The target is a DUF5655 domain-containing protein from Actinomycetota.

Target sequence: MSVEDYLATAPEHERPVAAALIAHAAGLEEAVVEPVSVGLILKRRSTFVMARTMTRWVSLGISLPRVVADPAPDRKVQQYSSTYHHVWNVRTVDDLLPLLGLVDEAYEADA

Starting nanobody, numbered sequentially along the chain: QVQLVETGGGLVQAGGSLRLSCATSGFTLSRNINGWYRQAPGKERELVASIFRAGYTIYADSVKGRFTISRDNAKNTISLEMNSLKPDDTAVYYCNILLLSDPSERNWGQGTQVTVSS

Predicted structure:
Amino acid sequence: MSVEDYLATAPEHERPVAAALIAHAAGLEEAVVEPVSVGLILKRRSTFVMARTMTRWVSLGISLPRVVADPAPDRKVQQYSSTYHHVWNVRTVDDLLPLLGLVDEAYEADA
Amino acid sequence: QVQLVETGGGLVQAGGSLRLSCATSGFTLSRNINGWYRQAPGKERELVASIFRAGYTIYADSVKGRFTISRDNAKNTISLEMNSLKPDDTAVYYCNILLLSDPSERNWGQGTQVTVSS
């Protein structure tokens, strides 16, 4: 499934958030955007972002080299090896925009 | 310091067009996310359009196909071309720059009034 096909078939409430995430990832030269059964992932050397499609929001997972408390994650932060998996519930593009700097940080850390 | 000044608002008949302009200084537009928001009386401020670092754009459903956001990096200007205007587009329009390094500090202009008469 292509990214274009994914957007065309995504639920109406998710589509603007997914489109914004894809638009942002286009500026990350080594990032690959990949549709998966549960949503979208961003990969560089590994998966550094997972956007899971929920009924009325997007569950945005970001793998960071530190624990982030602000903005507060919506789930308990889980450590996996040298990274910390954070999850934020994103309902609108405006919920996503403040998190995009963390996406950049995750990308840079996955060098 | 970041400075943003919106211009181009005014009174226009339904079906008409306007072009808003946002003069910016103090940063590089192409390294940040630039947007237009609007706020009608008694309503919350809402996103109208955004342009991302790589030039990709997104739009609110209510304006898609009628409005076009653009950016001129050489002139430090963010623009919003508004066509087929409707009375429901009446609002104060604000340009915004989101600094990816410090997203808690939103950078807003003073706003420009757009009034669409029937």

Every structure and outcome here is a computed prediction, untested by experiment.

What verdict would you give Y56V with R106F? Very unfavourable; predicted binding falls far below the starting design's. In CDR2, Y56 rests against target A23 and A26, while R106 in CDR3 forms a salt bridge with target D94. Valine has less reach and phenylalanine has no charge, so either could contribute. The candidate cannot be placed reliably on the target.

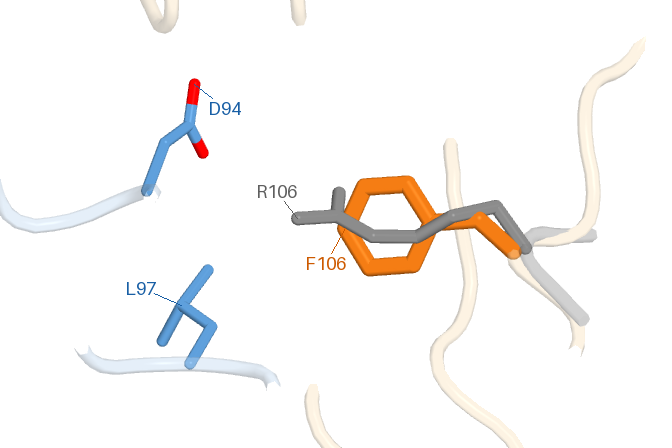
R106F laid onto the earlier pose near target D94 and L97, with the old side chain gray, the new one orange and target residues blue. Here and below, any dashes link polar atoms that lie close in one sampled model; the discussion ignores those that don't recur across predictions.

Do I58V and P103R reduce the binder's affinity? Yes, predicted affinity drops sharply, and no dependable pose emerges. I58 in CDR2 covers target A19, A20 and V93, and P103 in CDR3 lies against target P98. Trimming one nonpolar contact while swapping a rigid proline for a flexible, charged residue may cost too much. The starting design remains the running best.

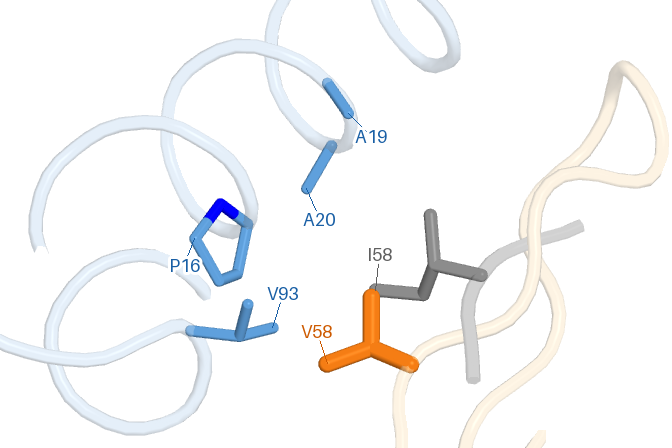
I58V beside target P16, A19, A20 and V93.

What do A54M, Y56V and S101G do to affinity? They raise it in the prediction, and all three are carried forward. In CDR2, methionine extends position 54's contact from target A26 to G27 as well, while V56 keeps only A23. Binder position 101, previously without a steady contact, now grazes target G101.

Elsewhere, binder D102 gains a salt bridge to target R66, though close to the like-charged E105, and binder S104 hydrogen-bonds to the backbone of target P98. Binder I58, L100 and P103 lose contact with target V93, H24 and P98, respectively. No single replacement can take the credit, but V56 is evidently tolerable in this company.

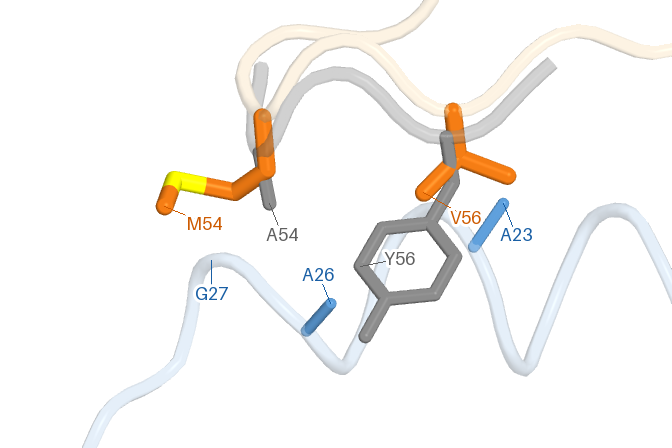
A54M and Y56V beside target A23, A26 and G27.

Would L100D with D102N count as affinity maturation? No, predicted affinity erodes severely against the running best, and the pose becomes uncertain. Binder L100 sits against the target's own L100, a greasy setting where aspartate would probably pay dearly for shedding water. Asparagine at binder position 102 also gives up the charge that pairs with target R66.

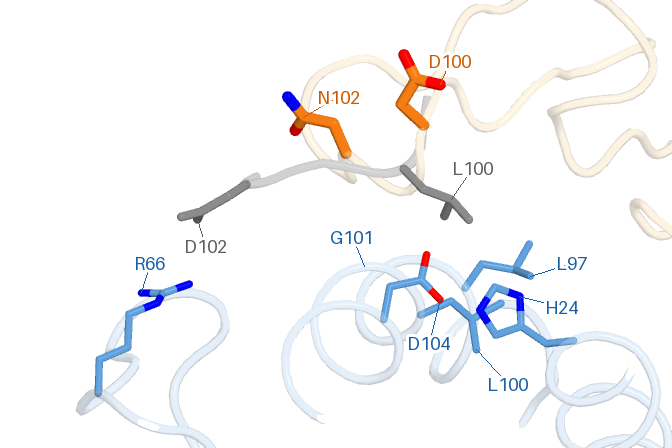
L100D and D102N among target H24, R66, L97, L100, G101 and D104.

How is binding affected by L99V and D102P? Positively, in the prediction, and this candidate becomes the running best. Neither leucine nor valine at CDR3 position 99 holds a steady target contact. P102 only brushes target R66, L102 and E105, so the salt bridge turns out to be dispensable. Relief from repulsion by E105, or a stiffer loop, might explain the gain.

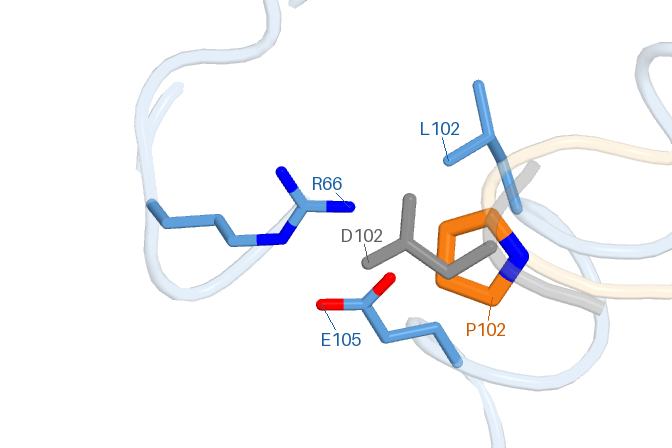
D102P near target R66, L102 and E105.

What is your verdict on R53D, L100Q and R106N? Strongly unfavourable for predicted binding, with no trustworthy pose. In CDR2, R53 hydrogen-bonds to target H24 and pairs with target D104, an acid that aspartate would be expected to repel. Binder R106 holds target D94 by both a salt bridge and a backbone hydrogen bond. Both positive charges disappear, and the leucine facing target L100 turns polar.

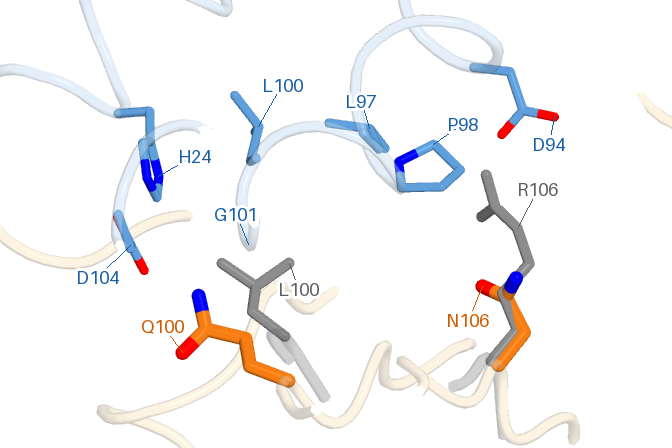
L100Q and R106N laid onto the earlier pose near target H24, D94, L97 and L100.

Do F52Y, I58A and L100I lower affinity? Yes, steeply, according to the prediction, which settles on no clear pose. F52 in CDR2 nestles among target A20, A23, H24 and L97, where an added hydroxyl may not fit. Alanine shortens binder I58, now just skimming target A20, and isoleucine reshapes the side chain meeting target L100. Even modest replacements can be costly together.

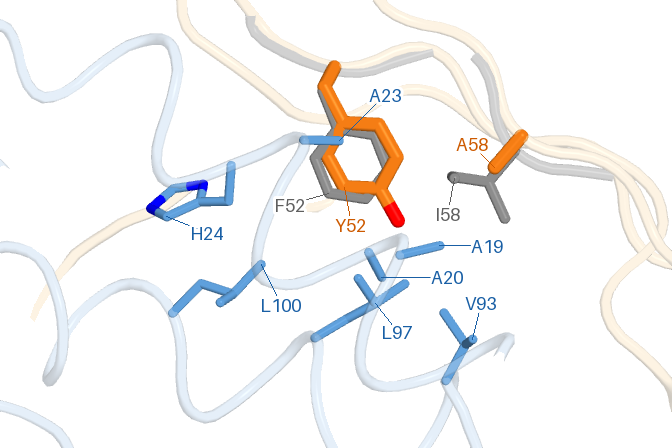
F52Y and I58A among target A19, A20, A23, H24, V93 and L97.

What do F52G and R106K do to affinity? They lower it greatly in the prediction, leaving the binder without a reliable placement. Glycine removes the whole ring that fills the space by target A20, A23, H24 and L97. Lysine keeps a positive charge for target D94 but offers different hydrogen-bond geometry. The lost ring seems the larger insult, though the two are not separated.

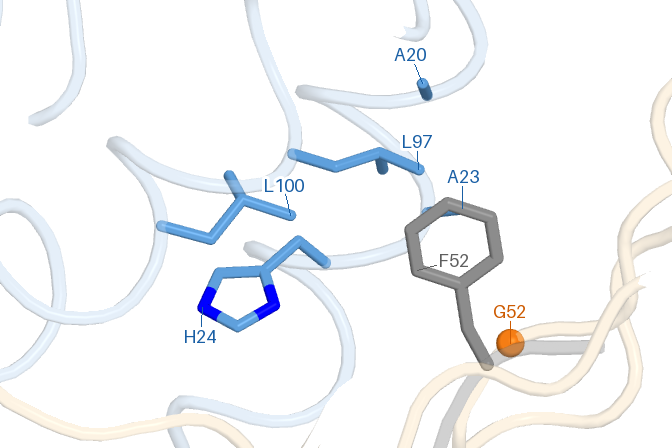
F52G beside target A20, A23, H24, L97 and L100.

Would I33D, F52H and G101N mature affinity? No, predicted affinity is far weaker, and the pose is unresolved. I33 in CDR1 lightly touches target H24, L97 and L100, next to the patch that F52 covers. Aspartate and histidine would bring polarity to this largely hydrophobic surface. Asparagine also adds bulk where binder G101 grazes target G101.

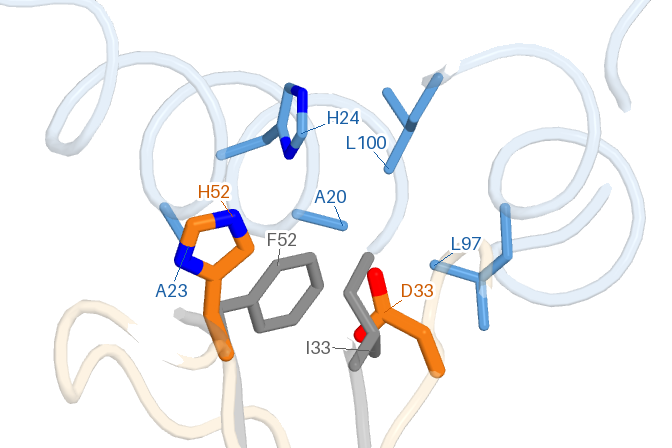
F52H and I33D laid onto the earlier pose near target A20, A23, H24, L97 and L100.

How does binding respond to L100S, G101L and S104K? Very negatively, as modelled, with no convincing pose. Serine is probably too small and polar to replace the binder's leucine against target L100. The other replacements enlarge binder G101, which skims target G101, and remove the serine that touches target P98 and hydrogen-bonds to its backbone.

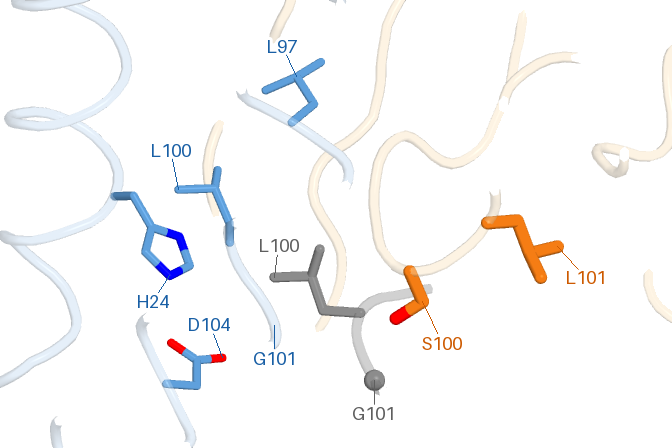
L100S and G101L laid onto the earlier pose near target H24, L97, L100, G101 and D104.

What verdict do G101R and S104Y earn? Neutral; predicted binding is about flat, and neither is kept. Binder R101 finds no steady partner. Y104 trades serine's contacts with target P98 for packing against target G101 and L102 and a hydrogen bond to E105. Binder I33 also gains contact with target L100, and binder L100 with target H24. This stretch of CDR3 can evidently accommodate large side chains, and extra contacts need not bring a gain.

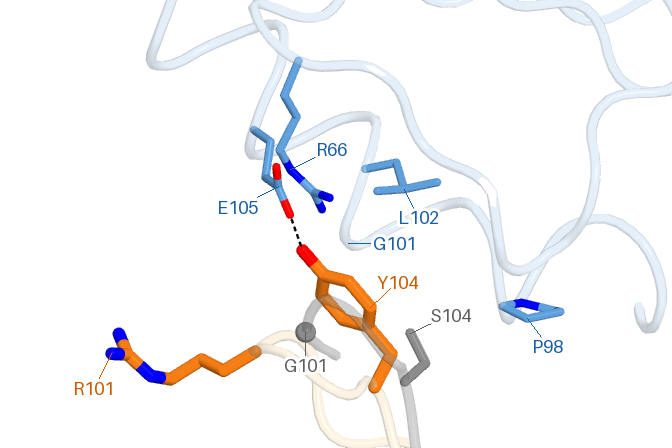
S104Y and G101R near target R66, P98, G101, L102 and E105.

Do V56Y and V99D weaken affinity? Yes, predicted affinity plunges, and the pose is no longer dependable. Binder V56 rests on target A23, as tyrosine did in the starting design. Binder V99 has no steady target contact, so the contacts do not explain the loss. A charge there might disturb the shape of CDR3.

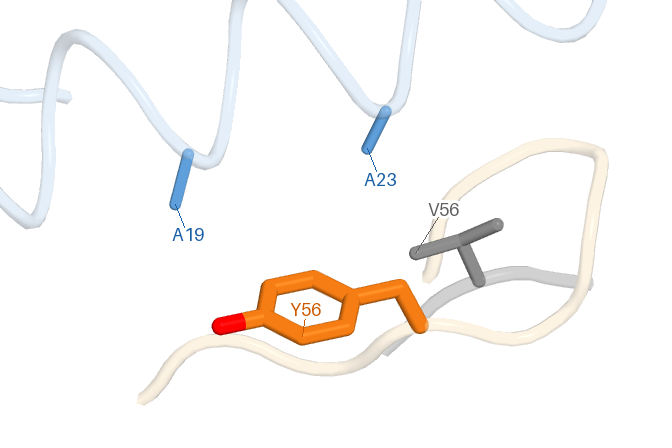
V56Y beside target A19 and A23.

What do I58V and R106H do to affinity? They lower it in the prediction, although a pose survives. V58 lies against target A20 and V93, where isoleucine only skimmed A20, and binder I33 gains packing on target L97. H106, however, loses both of arginine's bonds to target D94. That loss is the likelier cause, since histidine is shorter and mostly uncharged.

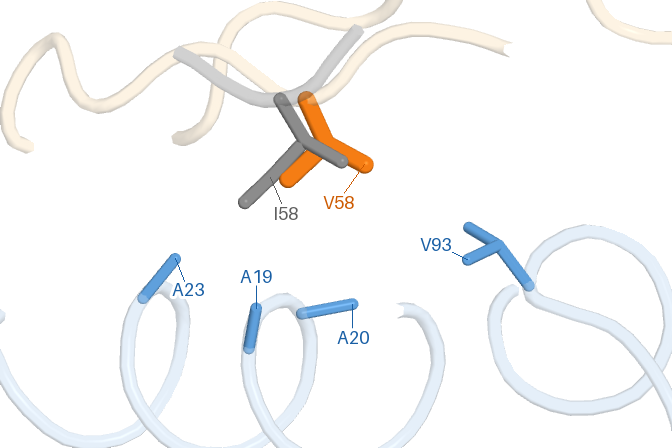
I58V beside target A19, A20, A23 and V93.

Are S50A, F52R and I58V affinity-maturing? No, the prediction shows a heavy loss and no secure pose. Binder S50 in CDR2 and I58 only graze target L97 and A20, respectively. F52R is the more probable culprit, as it would push a charge into the mostly nonpolar site formed by target A20, A23, H24 and L97.

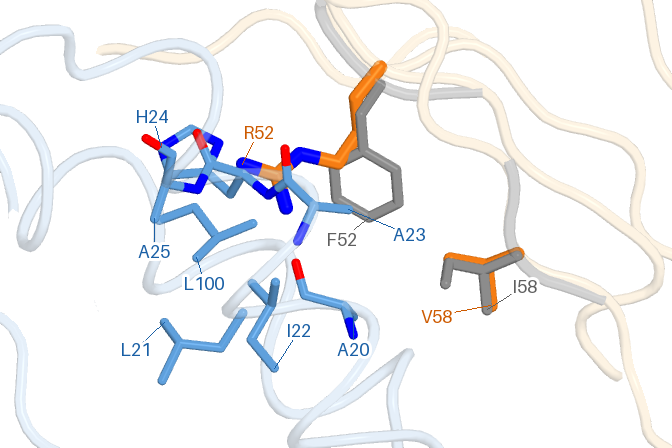
F52R and I58V laid onto the earlier pose near target A20, A23, H24 and L100.

How is binding affected by M54A, L98F and P103R? Positively, as computed, and the running best takes all three. Binder A54 keeps target A26 but gives up G27. In CDR3, F98 covers target L97 and P98, where leucine reached only L97, while position 103 has no steady contact before or after. Binder L100 regains target H24, and binder S104 lets go of target P98. The broader aromatic contact plausibly helps, though it is not tested alone.

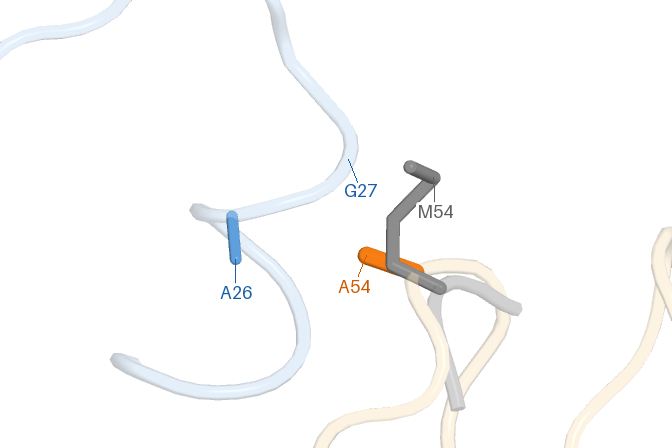
M54A beside target A26 and G27.

What verdict would you give I33D with R106I? Very unfavourable; predicted binding collapses, along with confidence in the pose. Aspartate puts a charge where binder I33 brushes target L97 and L100. Isoleucine can supply neither of the bonds that binder R106 makes to target D94. Neither replacement is kept.

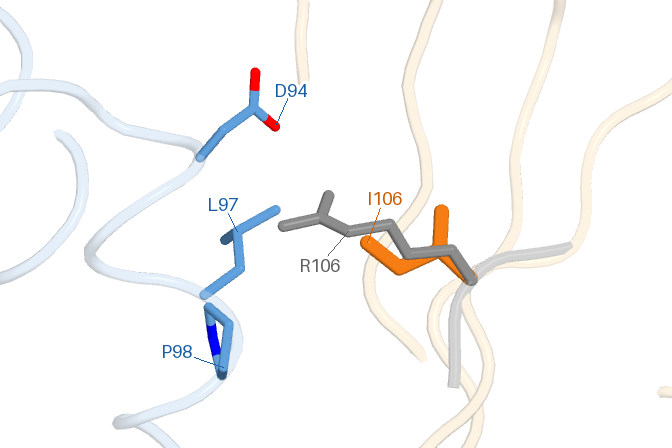
R106I laid onto the earlier pose near target D94, L97 and P98.

The best design overall carries Y56V, L98F, L99V, S101G, D102P and P103R. It has a confidently modelled interface and is predicted to bind far better than the start.

Final sequence: QVQLVETGGGLVQAGGSLRLSCATSGFTLSRNINGWYRQAPGKERELVASIFRAGVTIYADSVKGRFTISRDNAKNTISLEMNSLKPDDTAVYYCNIFVLGPRSERNWGQGTQVTVSS

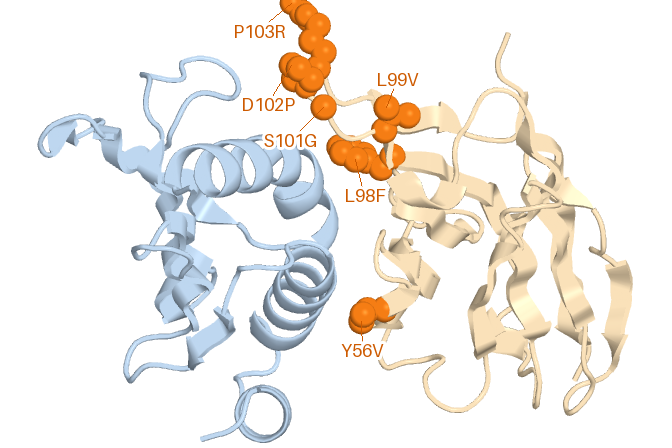
The whole final complex, with the target pale blue, the binder pale orange and side chains that differ from the start as orange spheres.

So what does this target want? The predictions favor hydrophobic cover for its helices: binder F52 against target A20, A23, H24 and L97, binder F98 against L97 and P98, and binder L100 against H24 and L100. Around these, the binder's nonpolar A54, V56, I58 and framework L47 cover target A26, A23, A19, A20 and V93.

They also favor polar partners for two target acids. Binder R53 pairs with D104 and hydrogen-bonds to H24, while binder R106 and framework Y37 hold D94. Binder positions 101 to 104 appear more adaptable.

The things to avoid are polar or charged residues at binder positions 33, 52 and 100, loss of the ring at 52, loss of either anchoring arginine, and possibly an acid at 99. Every candidate that alters F52, L100 or R106 has weaker predicted binding, though each carries other replacements too.